Side-chain swaps in a minibinder against a VTC domain-containing protein

The target is a VTC domain-containing protein from Bacteroidia, with the sequence: MQNQGYTELKGRRYERKFLPYTMSRGQVESLLMRNTFAFRSAYVPRQVNNIYFDTPGFDCYYANLFGIGYRWKVRIRWYGNLFGYVSKPVLELKIKHGYSGSKKSFLLAPMSIDKDHFDGSKLMEVFENENIPDEIRLKLESLQPVLLNSYIRSYFISRNGLFRATVDDQLSYFQVRPTWNQFHFPMKEDNKTVLEIKYNLEYDDQAPEITRQFPFRMEKNSKFVSGMSLFKGDIPL

The starting minibinder has the sequence: LTETIQLFLQHVDGKLSEDEFIEALAKRYFELKEEIAAAKAAGDEDAYEDAETEKDDVEDFIDNAIRSSAEFEARRANN

A model of the two together, with the target as the first chain:
């Protein structure tokens, strides 16, 4: 029995997450490039932005925090500037039911994220989009926006193409209320870098050659769970 | 290696421009939708899982790297 921490299987792919304490993004990237598999940068870093949704009782947060068999994460993701006009927002639903999971994605109409005045209830109107099946739309009606985050992501791939990695830093979080919001004071995790490795399950026997070189703790919690936990004092019991 | 990962490597190696990579990803996306439908019709669970996993990769590359590209947007609207 090998304790891999909280390795997730999505289809035929393992995903493993690590927290390189006290290391900068550049130091983590250096370790990847010097790794036996000679990871190399694939793209310039990009800003990734998300609004996450949950029920008023925070059912998604608690289900994901405790690893309950049926759980889901719902977010709208976009790239580039956190605030202002968003031309290509994508609604993503990650659903895990027992031993299987699925991901569904829907391109939404353009929207705007006003830093000084954001009405979370107006955002719910995007779920009336024709691209969203009625069955899914009905489930989404019980949700409200709860978390806004952003981070800078860089991308790597091993020379042989078998392993991919992402490195995230500059993590920022805002609590989102269902109606009135001003996004002036983020909760930042300036010293946190998140490393994620993805690979097809058939190469799992080679994964220790990569991870042996990482003096990093495995991370169980998604950015959704981690972000919500920063505001836990404001979440009703 | 899947075709999607090979395209990504070609792009990283400079053998495909960003626009060429986006075009290839869009083409692969629709091919995979057809493969998934065929695997479902045949009851071929292995082919289904392989195609779904590769399609997830295509979506990730499009979403993470080049989603706002005018070229990709135009091709998406045409299909």
């Amino acid at each position: 029995m090998q304790n891999q921490g909280y390795t997730e299987l999505k289809g035929r792919r393992y995903e493993r997450k690590f927290l390189p304490y006290t290391m900068s993004r550049g130091q983590v990237e250096s370790l990847l490039m010097r790794n036996t598999f000679a990871f190399r940068s694939a793209y310039v870093p990009r800003q990734v932005n998300n609004i996450y949704f949950d029920t008023p009782g925070f059912d998604c947060y608690y289900a994901n925090l405790f690893g309950i068999g049926y759980r889901w994460k719902v977010r709208i993701r976009w790239y580039g500037n956190l605030f202002g006009y968003v031309s290509k927002p994508v609604l993503e639903l990650k659903i895990k039911h027992g031993y299987s999971g699925s991901k569904k994605s829907f391109l939404l109409a353009p929207m705007s994220i006003d830093k000084d005045h954001f009405d979370g209830s107006k955002l719910m109107e995007v779920f009336e989009n024709e691209n969203i099946p009625d069955e899914i739309r009905l489930k989404l009606e019980s949700l409200q926006p709860v978390l806004l985050n952003s981070y800078i992501r860089s991308y790597f791939i091993s020379r042989n193409g078998l392993f991919r990695a992402t490195v995230d830093d500059q993590l920022s979080y805002f609590q989102v209320r269902p109606t009135w919001n001003q996004f002036h004071f983020p909760m930042k995790e300036d010293n946190k870098t998140v490393l994620e490795i993805k690979y097809n399950l058939e190469y799992d026997d080679q994964a220790p050659e990569i991870t042996r070189q990482f003096p990093f703790r495995m991370e169980k919690n998604s950015k959704f769970v981690s972000g919500m936990s920063l505001f836990k004092g404001d979440i009703p019991l | 290696l899947t075709e999607t990962i090979q395209l990504f490597l070609q792009h990283v190696d400079g053998k495909l421009s960003e626009d060429e990579f986006i075009e290839a990803l869009a083409k692969r996306y629709f091919e995979l939708k057809e493969e998934i439908a065929a695997a479902k019709a045949a009851g071929d669970e292995d082919a289904y899982e392989d195609a779904e996993t590769e399609k997830d990769d295509v979506e990730d590359f499009i979403d993470n790297a080049i989603r706002s590209s005018a070229e990709f947007e135009a091709r998406r609207a045409n299909n």

All structures and binding outcomes described here are computed predictions, and none has been measured.

The first step puts histidine in place of the binder's Phe21, leucine in place of Glu49 and tyrosine in place of Ser68. The old residues have no assignable contacts, since the starting design cannot be placed reliably on the target. Together the swaps are predicted to boost binding, and the variant becomes the parent, the best design so far and the basis for further swaps. His21 hydrogen-bonds to target Tyr43, Leu49 lies against target Arg12, and Tyr68 meets target Val44 and Arg46. Any of these contacts could help settle the binder, so no single swap can take the credit.

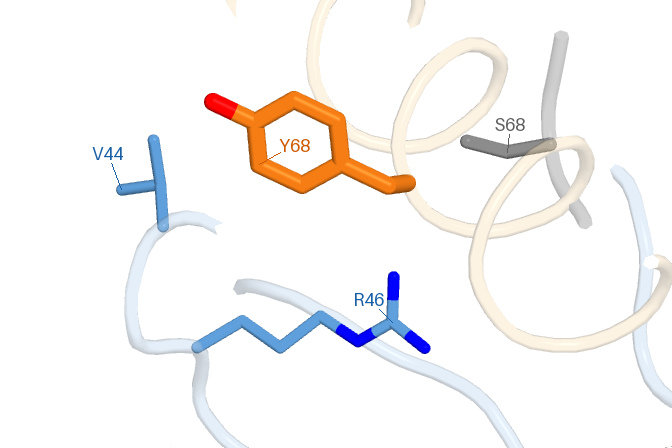
Tyrosine in place of Ser68 near target Val44 and Arg46, with the old binder laid onto the new pose, the old side chain gray, the new one orange and target residues blue. These views use one predicted model apiece and draw its polar contacts as dashes; a bond that most other predictions lack is treated as absent in the text.

The second step tries arginine in place of both Phe61, which rests on target Tyr43 and Arg164, and Ile66, a loop residue that grazes target Lys88. The result is a large predicted loss, with no dependable binding arrangement. Both swaps bring positive charge toward basic target residues, so repulsion is a plausible cause.

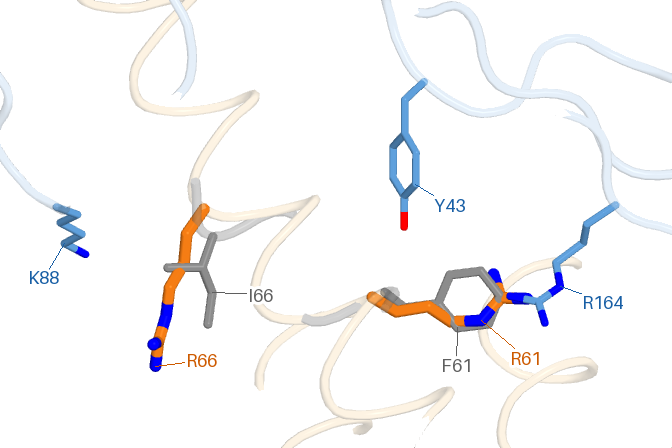
Arginine in place of Phe61 and Ile66, laid onto the parent's pose beside target Tyr43, Lys88 and Arg164.

Next come arginine in place of Leu1, asparagine in place of Ile5 and tryptophan in place of Thr53. Leu1 brushes the target loop from Asn160 to Leu162, Ile5 sits on its Gly161, and Thr53 lies against target Arg12 and hydrogen-bonds to its backbone. This variant is a poorer predicted binder, and its placement is uncertain. Tryptophan may crowd a close backbone contact, or the polar replacements may cover the loop less well.

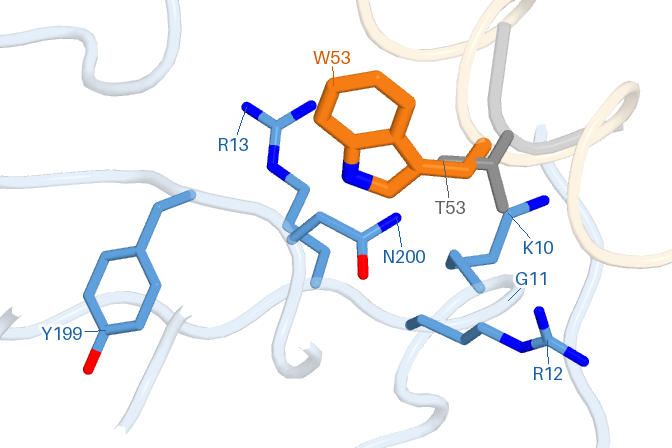
Tryptophan in place of Thr53, near target Lys10 through Arg13, Tyr199 and Asn200.

The fourth step puts glutamate in place of Asp60, which forms salt bridges from the binder's third helix to target Arg13, Arg164 and Lys198. The swap is predicted to be harmless but brings no advantage, so the parent stays. Glu60 keeps the bridges to Arg164 and Lys198, while binder Asp56 picks up Arg13. This basic cluster apparently accepts either length of acid.

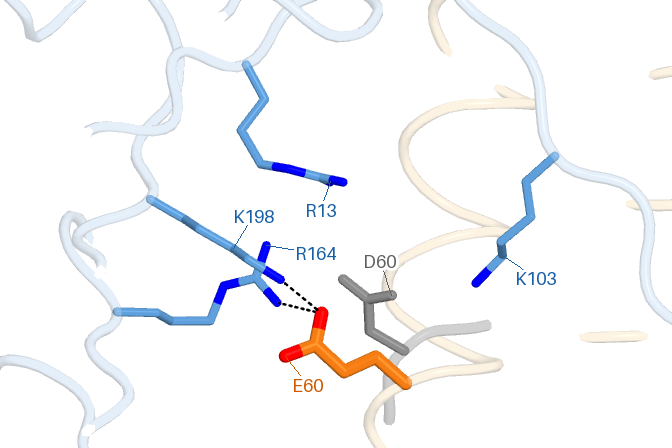
Glutamate in place of Asp60, among target Arg13, Lys103, Arg164 and Lys198.

Serine in place of Leu49 is then paired with lysine in place of Ala70. Leu49 leans on target Arg12, while Ala70, in the fourth helix, has no consistent partner in this parent. The pair is predicted to diminish binding, and no clear pose emerges. Serine would offer less nonpolar surface to the arginine's hydrocarbon stem, although the lysine may also contribute.

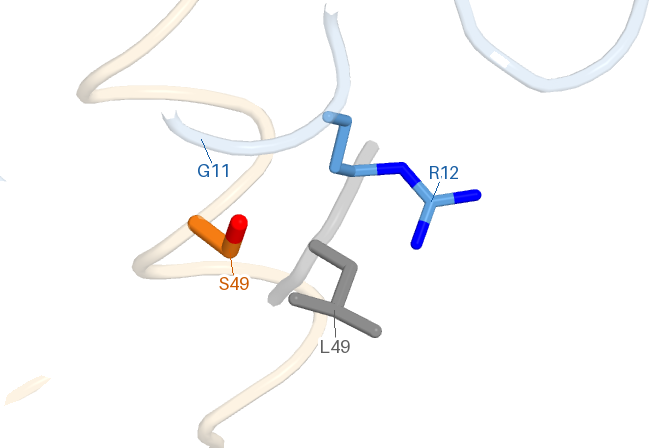
Serine in place of Leu49, beside target Gly11 and Arg12.

The sixth step changes that same contact with target Arg12 alone, with phenylalanine in place of Leu49. It is predicted to be harmful, leaving the binder without a well-defined position. Greasiness alone therefore seems insufficient here: leucine may fit along the arginine in a way that a rigid ring cannot.

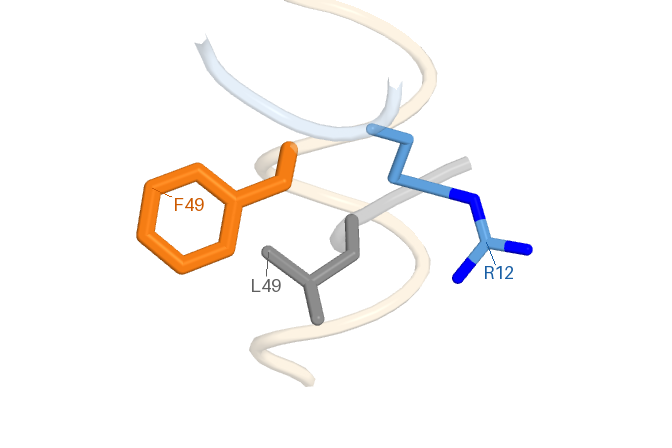
Phenylalanine in place of Leu49, next to target Arg12.

The seventh step puts glycine in place of Ile66, the loop residue in light contact with target Lys88. This is predicted to stabilize the complex greatly, and the variant becomes the parent. Gly66 itself only skims target Arg46 and Tyr79. Elsewhere, binder Ile5 reaches target Arg164, binder Phe61 reaches target Tyr155, and binder Arg67 approaches the similarly charged Lys88. Binder Asp60 loses its bridge to Arg164, and binder Asn64 its hydrogen bond to Tyr155. These mixed changes do not explain so large a gain. Glycine allows backbone angles that branched isoleucine resists, which may ease the turn between the third and fourth helices.

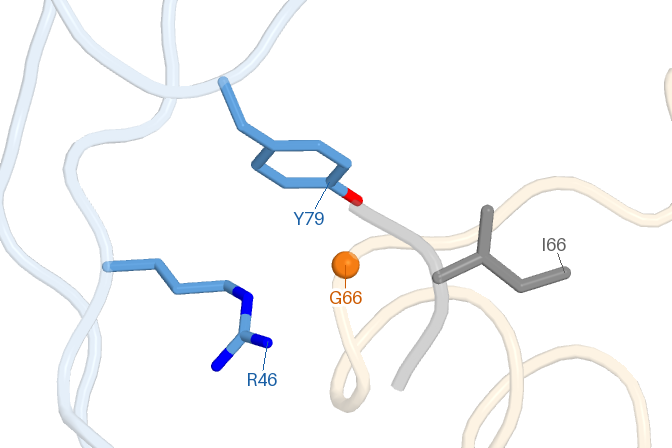
Glycine in place of Ile66 near target Arg46 and Tyr79, with the old binder laid onto the new pose.

The eighth step combines phenylalanine in place of Val12, aspartate in place of His21 and serine in place of Thr53. Val12 nestles against target Arg40 and Ala42, His21 touches and hydrogen-bonds to target Tyr43, and Thr53 holds target Arg12. Predicted binding falls sharply, and the binder can no longer be positioned with confidence. The ring may be too large for valine's space, while aspartate and serine give up packing surface, but their effects cannot be separated.

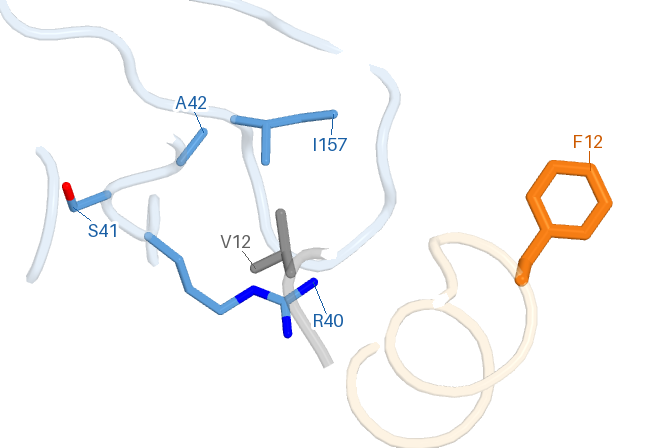
Phenylalanine in place of Val12, laid onto the parent's pose near target Arg40, Ser41, Ala42 and Ile157.

Arginine in place of Asp57 follows, at a third-helix position that forms salt bridges with target Arg13 and Arg164. The swap is predicted to destabilize the complex severely. Arg57 makes only glancing contact with Arg164, and the binder shifts. Its Glu18 now meets target Tyr43 and Arg46, and its Asp56 pairs with Arg13, but its Ile5, Leu9 and Thr53 all lose packing contacts. Reversing the charge probably turns an anchor into a source of repulsion.

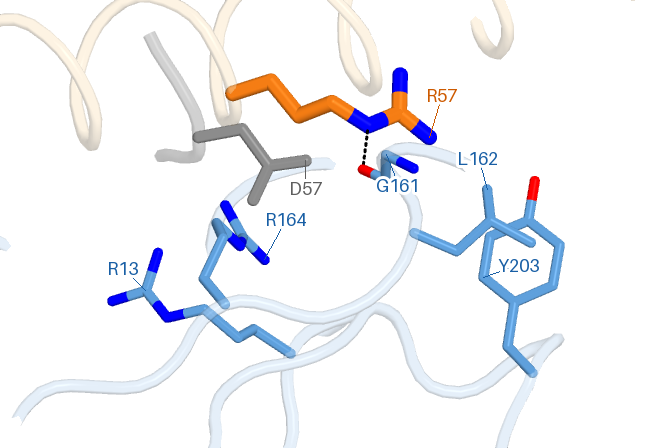
Arginine in place of Asp57, with target Arg13, Gly161, Leu162, Arg164 and Tyr203.

The tenth step places serine at the site of Ala70, which in the present parent is tucked against target Ser105, Phe106 and Leu107. The outcome is a predicted loss. Ser70 leaves that strand and just reaches target Lys88. Binder Glu71 loses its bridge to that lysine, binder Arg67 moves away from it, and binder Tyr68 loses a hydrogen bond to the backbone of target Arg77. A hydroxyl is costly to bury without a partner, which may be why alanine suits this close contact better.

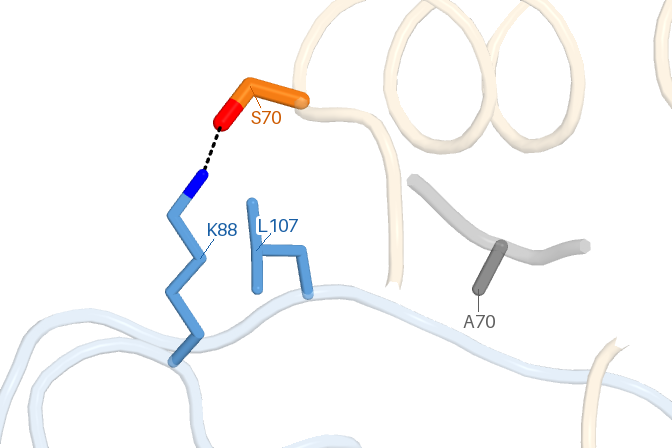
Serine in place of Ala70 near target Lys88 and Leu107, with the old binder laid onto the new pose.

The eleventh step puts serine in place of Tyr68, restoring the starting residue. Besides its bond to target Arg77, the tyrosine lies against target Tyr79, Lys88 and Val90. The swap is predicted to be helpful and is carried forward. Ser68 touches only Val90, but binder Glu71 now rests on Lys88 and binder Ala74 on target Leu107. Removing the ring probably lets the fourth helix sit closer. A residue that arrives in a favorable group of swaps, and makes many contacts, can still be worth replacing.

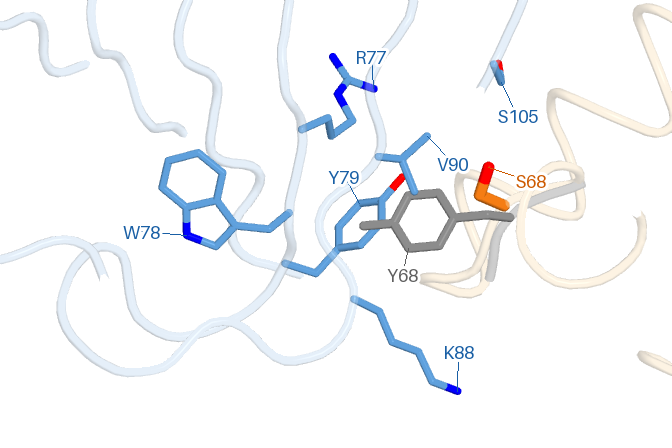
Serine in place of Tyr68, among target Arg77, Tyr79, Lys88 and Val90.

The twelfth step brings tyrosine in place of both Asp56 and Asp63, with isoleucine in place of Ser68. Asp56 pairs with target Lys10, Asp63 pairs with target Lys103 close to target Glu92, and Ser68 touches target Val90. The variant is a much poorer predicted binder. Tyr56 lies on Lys10, Tyr63 on target Tyr79 and Val90, and the backbone of Ile68 bonds to target Lys88. However, the aspartates' salt bridges are gone, and binder Ala70 loses contact with target Val90, Ser105 and Phe106. Lost charge pairing and bulk that lifts the fourth helix are both plausible causes.

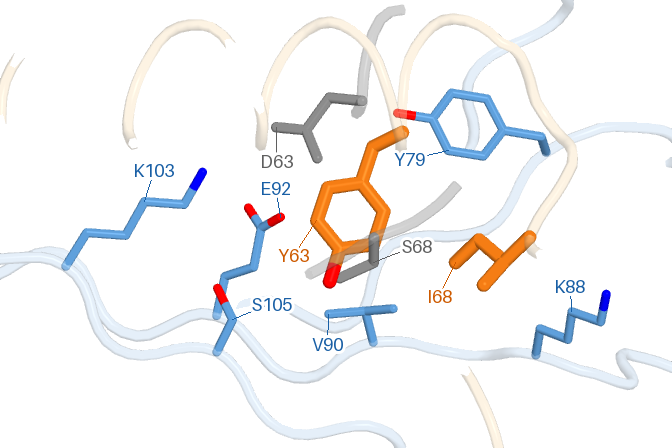
Tyrosine in place of Asp63 and isoleucine in place of Ser68, with target Tyr79, Lys88, Val90, Glu92, Lys103 and Ser105.

Next is isoleucine in place of Val12, where the first helix meets target Arg40 and Ala42. Predicted binding is essentially unchanged, and valine stays. Ile12 keeps the same partners, while binder Leu9 slips off target Ile157. The site seems to have room for an extra carbon without rewarding it.

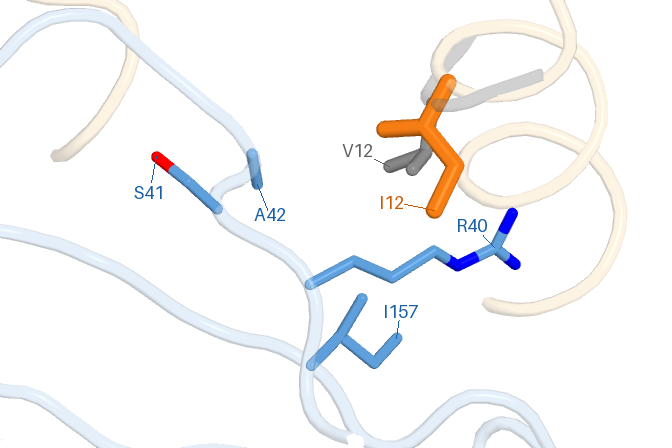
Isoleucine in place of Val12, beside target Arg40, Ser41, Ala42 and Ile157.

The fourteenth step puts isoleucine in place of Phe8 and leucine in place of Phe61. Phe8 covers target Ala42, Tyr43, Tyr155 and Ile157, while Phe61 contacts target Tyr155 and Arg164 and bonds through its backbone to Tyr43. The pair gives a predicted gain and joins the parent. Ile8 retains all the old partners except Tyr155, and Leu61 settles on Tyr43 and Arg164. Binder Asp60 regains its bridge to Arg164, though binder Leu9 loses touch with Ile157. Smaller aliphatic side chains may fit this shared patch more comfortably, but neither swap is tested alone.

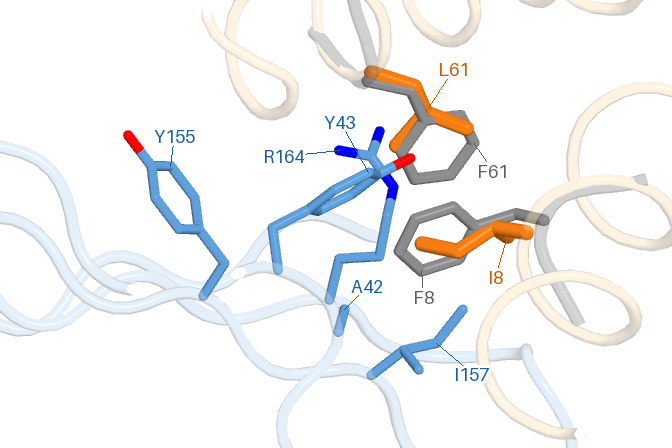
Isoleucine in place of Phe8 and leucine in place of Phe61, with target Ala42, Tyr43, Tyr155, Ile157 and Arg164.

The fifteenth step tries glutamate in place of Leu9, histidine in place of Asp56 and valine in place of Ala70. Leu9 rests on target Gly161, Asp56 now only grazes target Lys10 and Arg13, and Ala70 lies against target Ser105 through Leu107. The combination is predicted to be very harmful and yields no trustworthy pose. A charge at a nonpolar contact, a missing acid or a branched residue in alanine's narrow space could each be responsible.

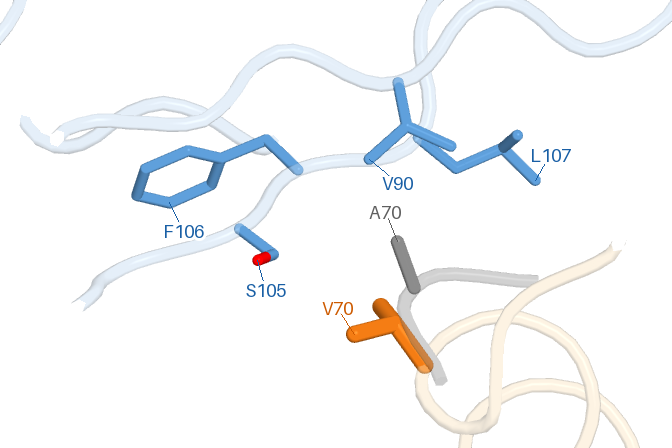
Valine in place of Ala70, near target Val90, Ser105, Phe106 and Leu107.

The sixteenth step puts glutamate in place of Asp63, which bridges to target Lys103, sits near target Glu92 and bonds through its backbone to target Tyr79. The swap is predicted to be neutral, and the parent is retained. Glu63 pairs with target Arg77 instead and remains near Glu92, so one salt bridge appears to stand in for another.

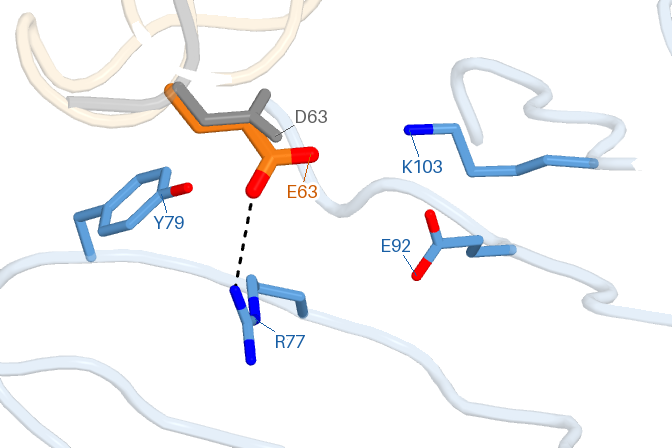
Glutamate in place of Asp63, among target Arg77, Tyr79, Glu92 and Lys103.

The best design overall comes from the fourteenth step and is a far better predicted binder than the start, with a confidently modelled interface. It carries Ile8, His21, Leu49, Leu61 and Gly66 as its changes, and its sequence is: LTETIQLILQHVDGKLSEDEHIEALAKRYFELKEEIAAAKAAGDEDAYLDAETEKDDVEDLIDNAGRSSAEFEARRANN

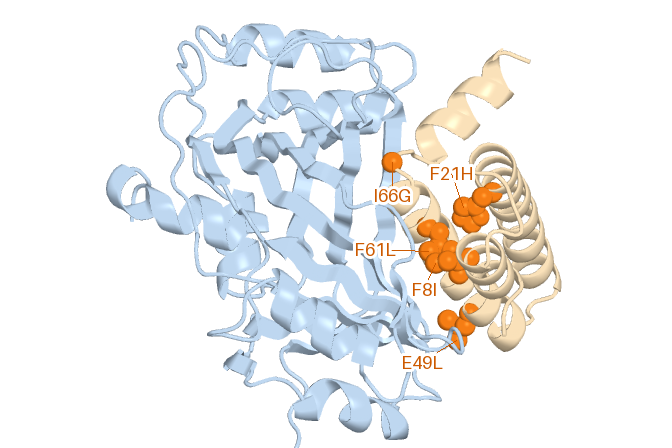
The whole final complex, with the target pale blue, the binder pale orange and the side chains that differ from the start as orange spheres.

Against this target, the predictions favor an acidic third helix facing target Arg13, Arg164 and Lys198. The binder's Asp57 has the clearest support, and its positions 60 and 63 accept either aspartate or glutamate. Beside these charges, they favor medium-sized aliphatic residues: binder Ile8 and Leu61 around target Tyr43, valine or isoleucine at binder position 12, and binder Leu49 along target Arg12. The binder's Ile5 and Leu9 cover target Gly161, and its His21 and Thr53 supply hydrogen bonds, although these residues are only ever changed alongside others.

Around the binder's loop and fourth helix, the predictions favor small residues, with Gly66, Ser68 and Ala70 apparently allowing a close approach to target Val90 and Ser105 through Leu107. They disfavor positive charge facing the target's basic cluster, an aromatic ring at binder position 49, bulk at 66 or 68, and even a small polar group at 70.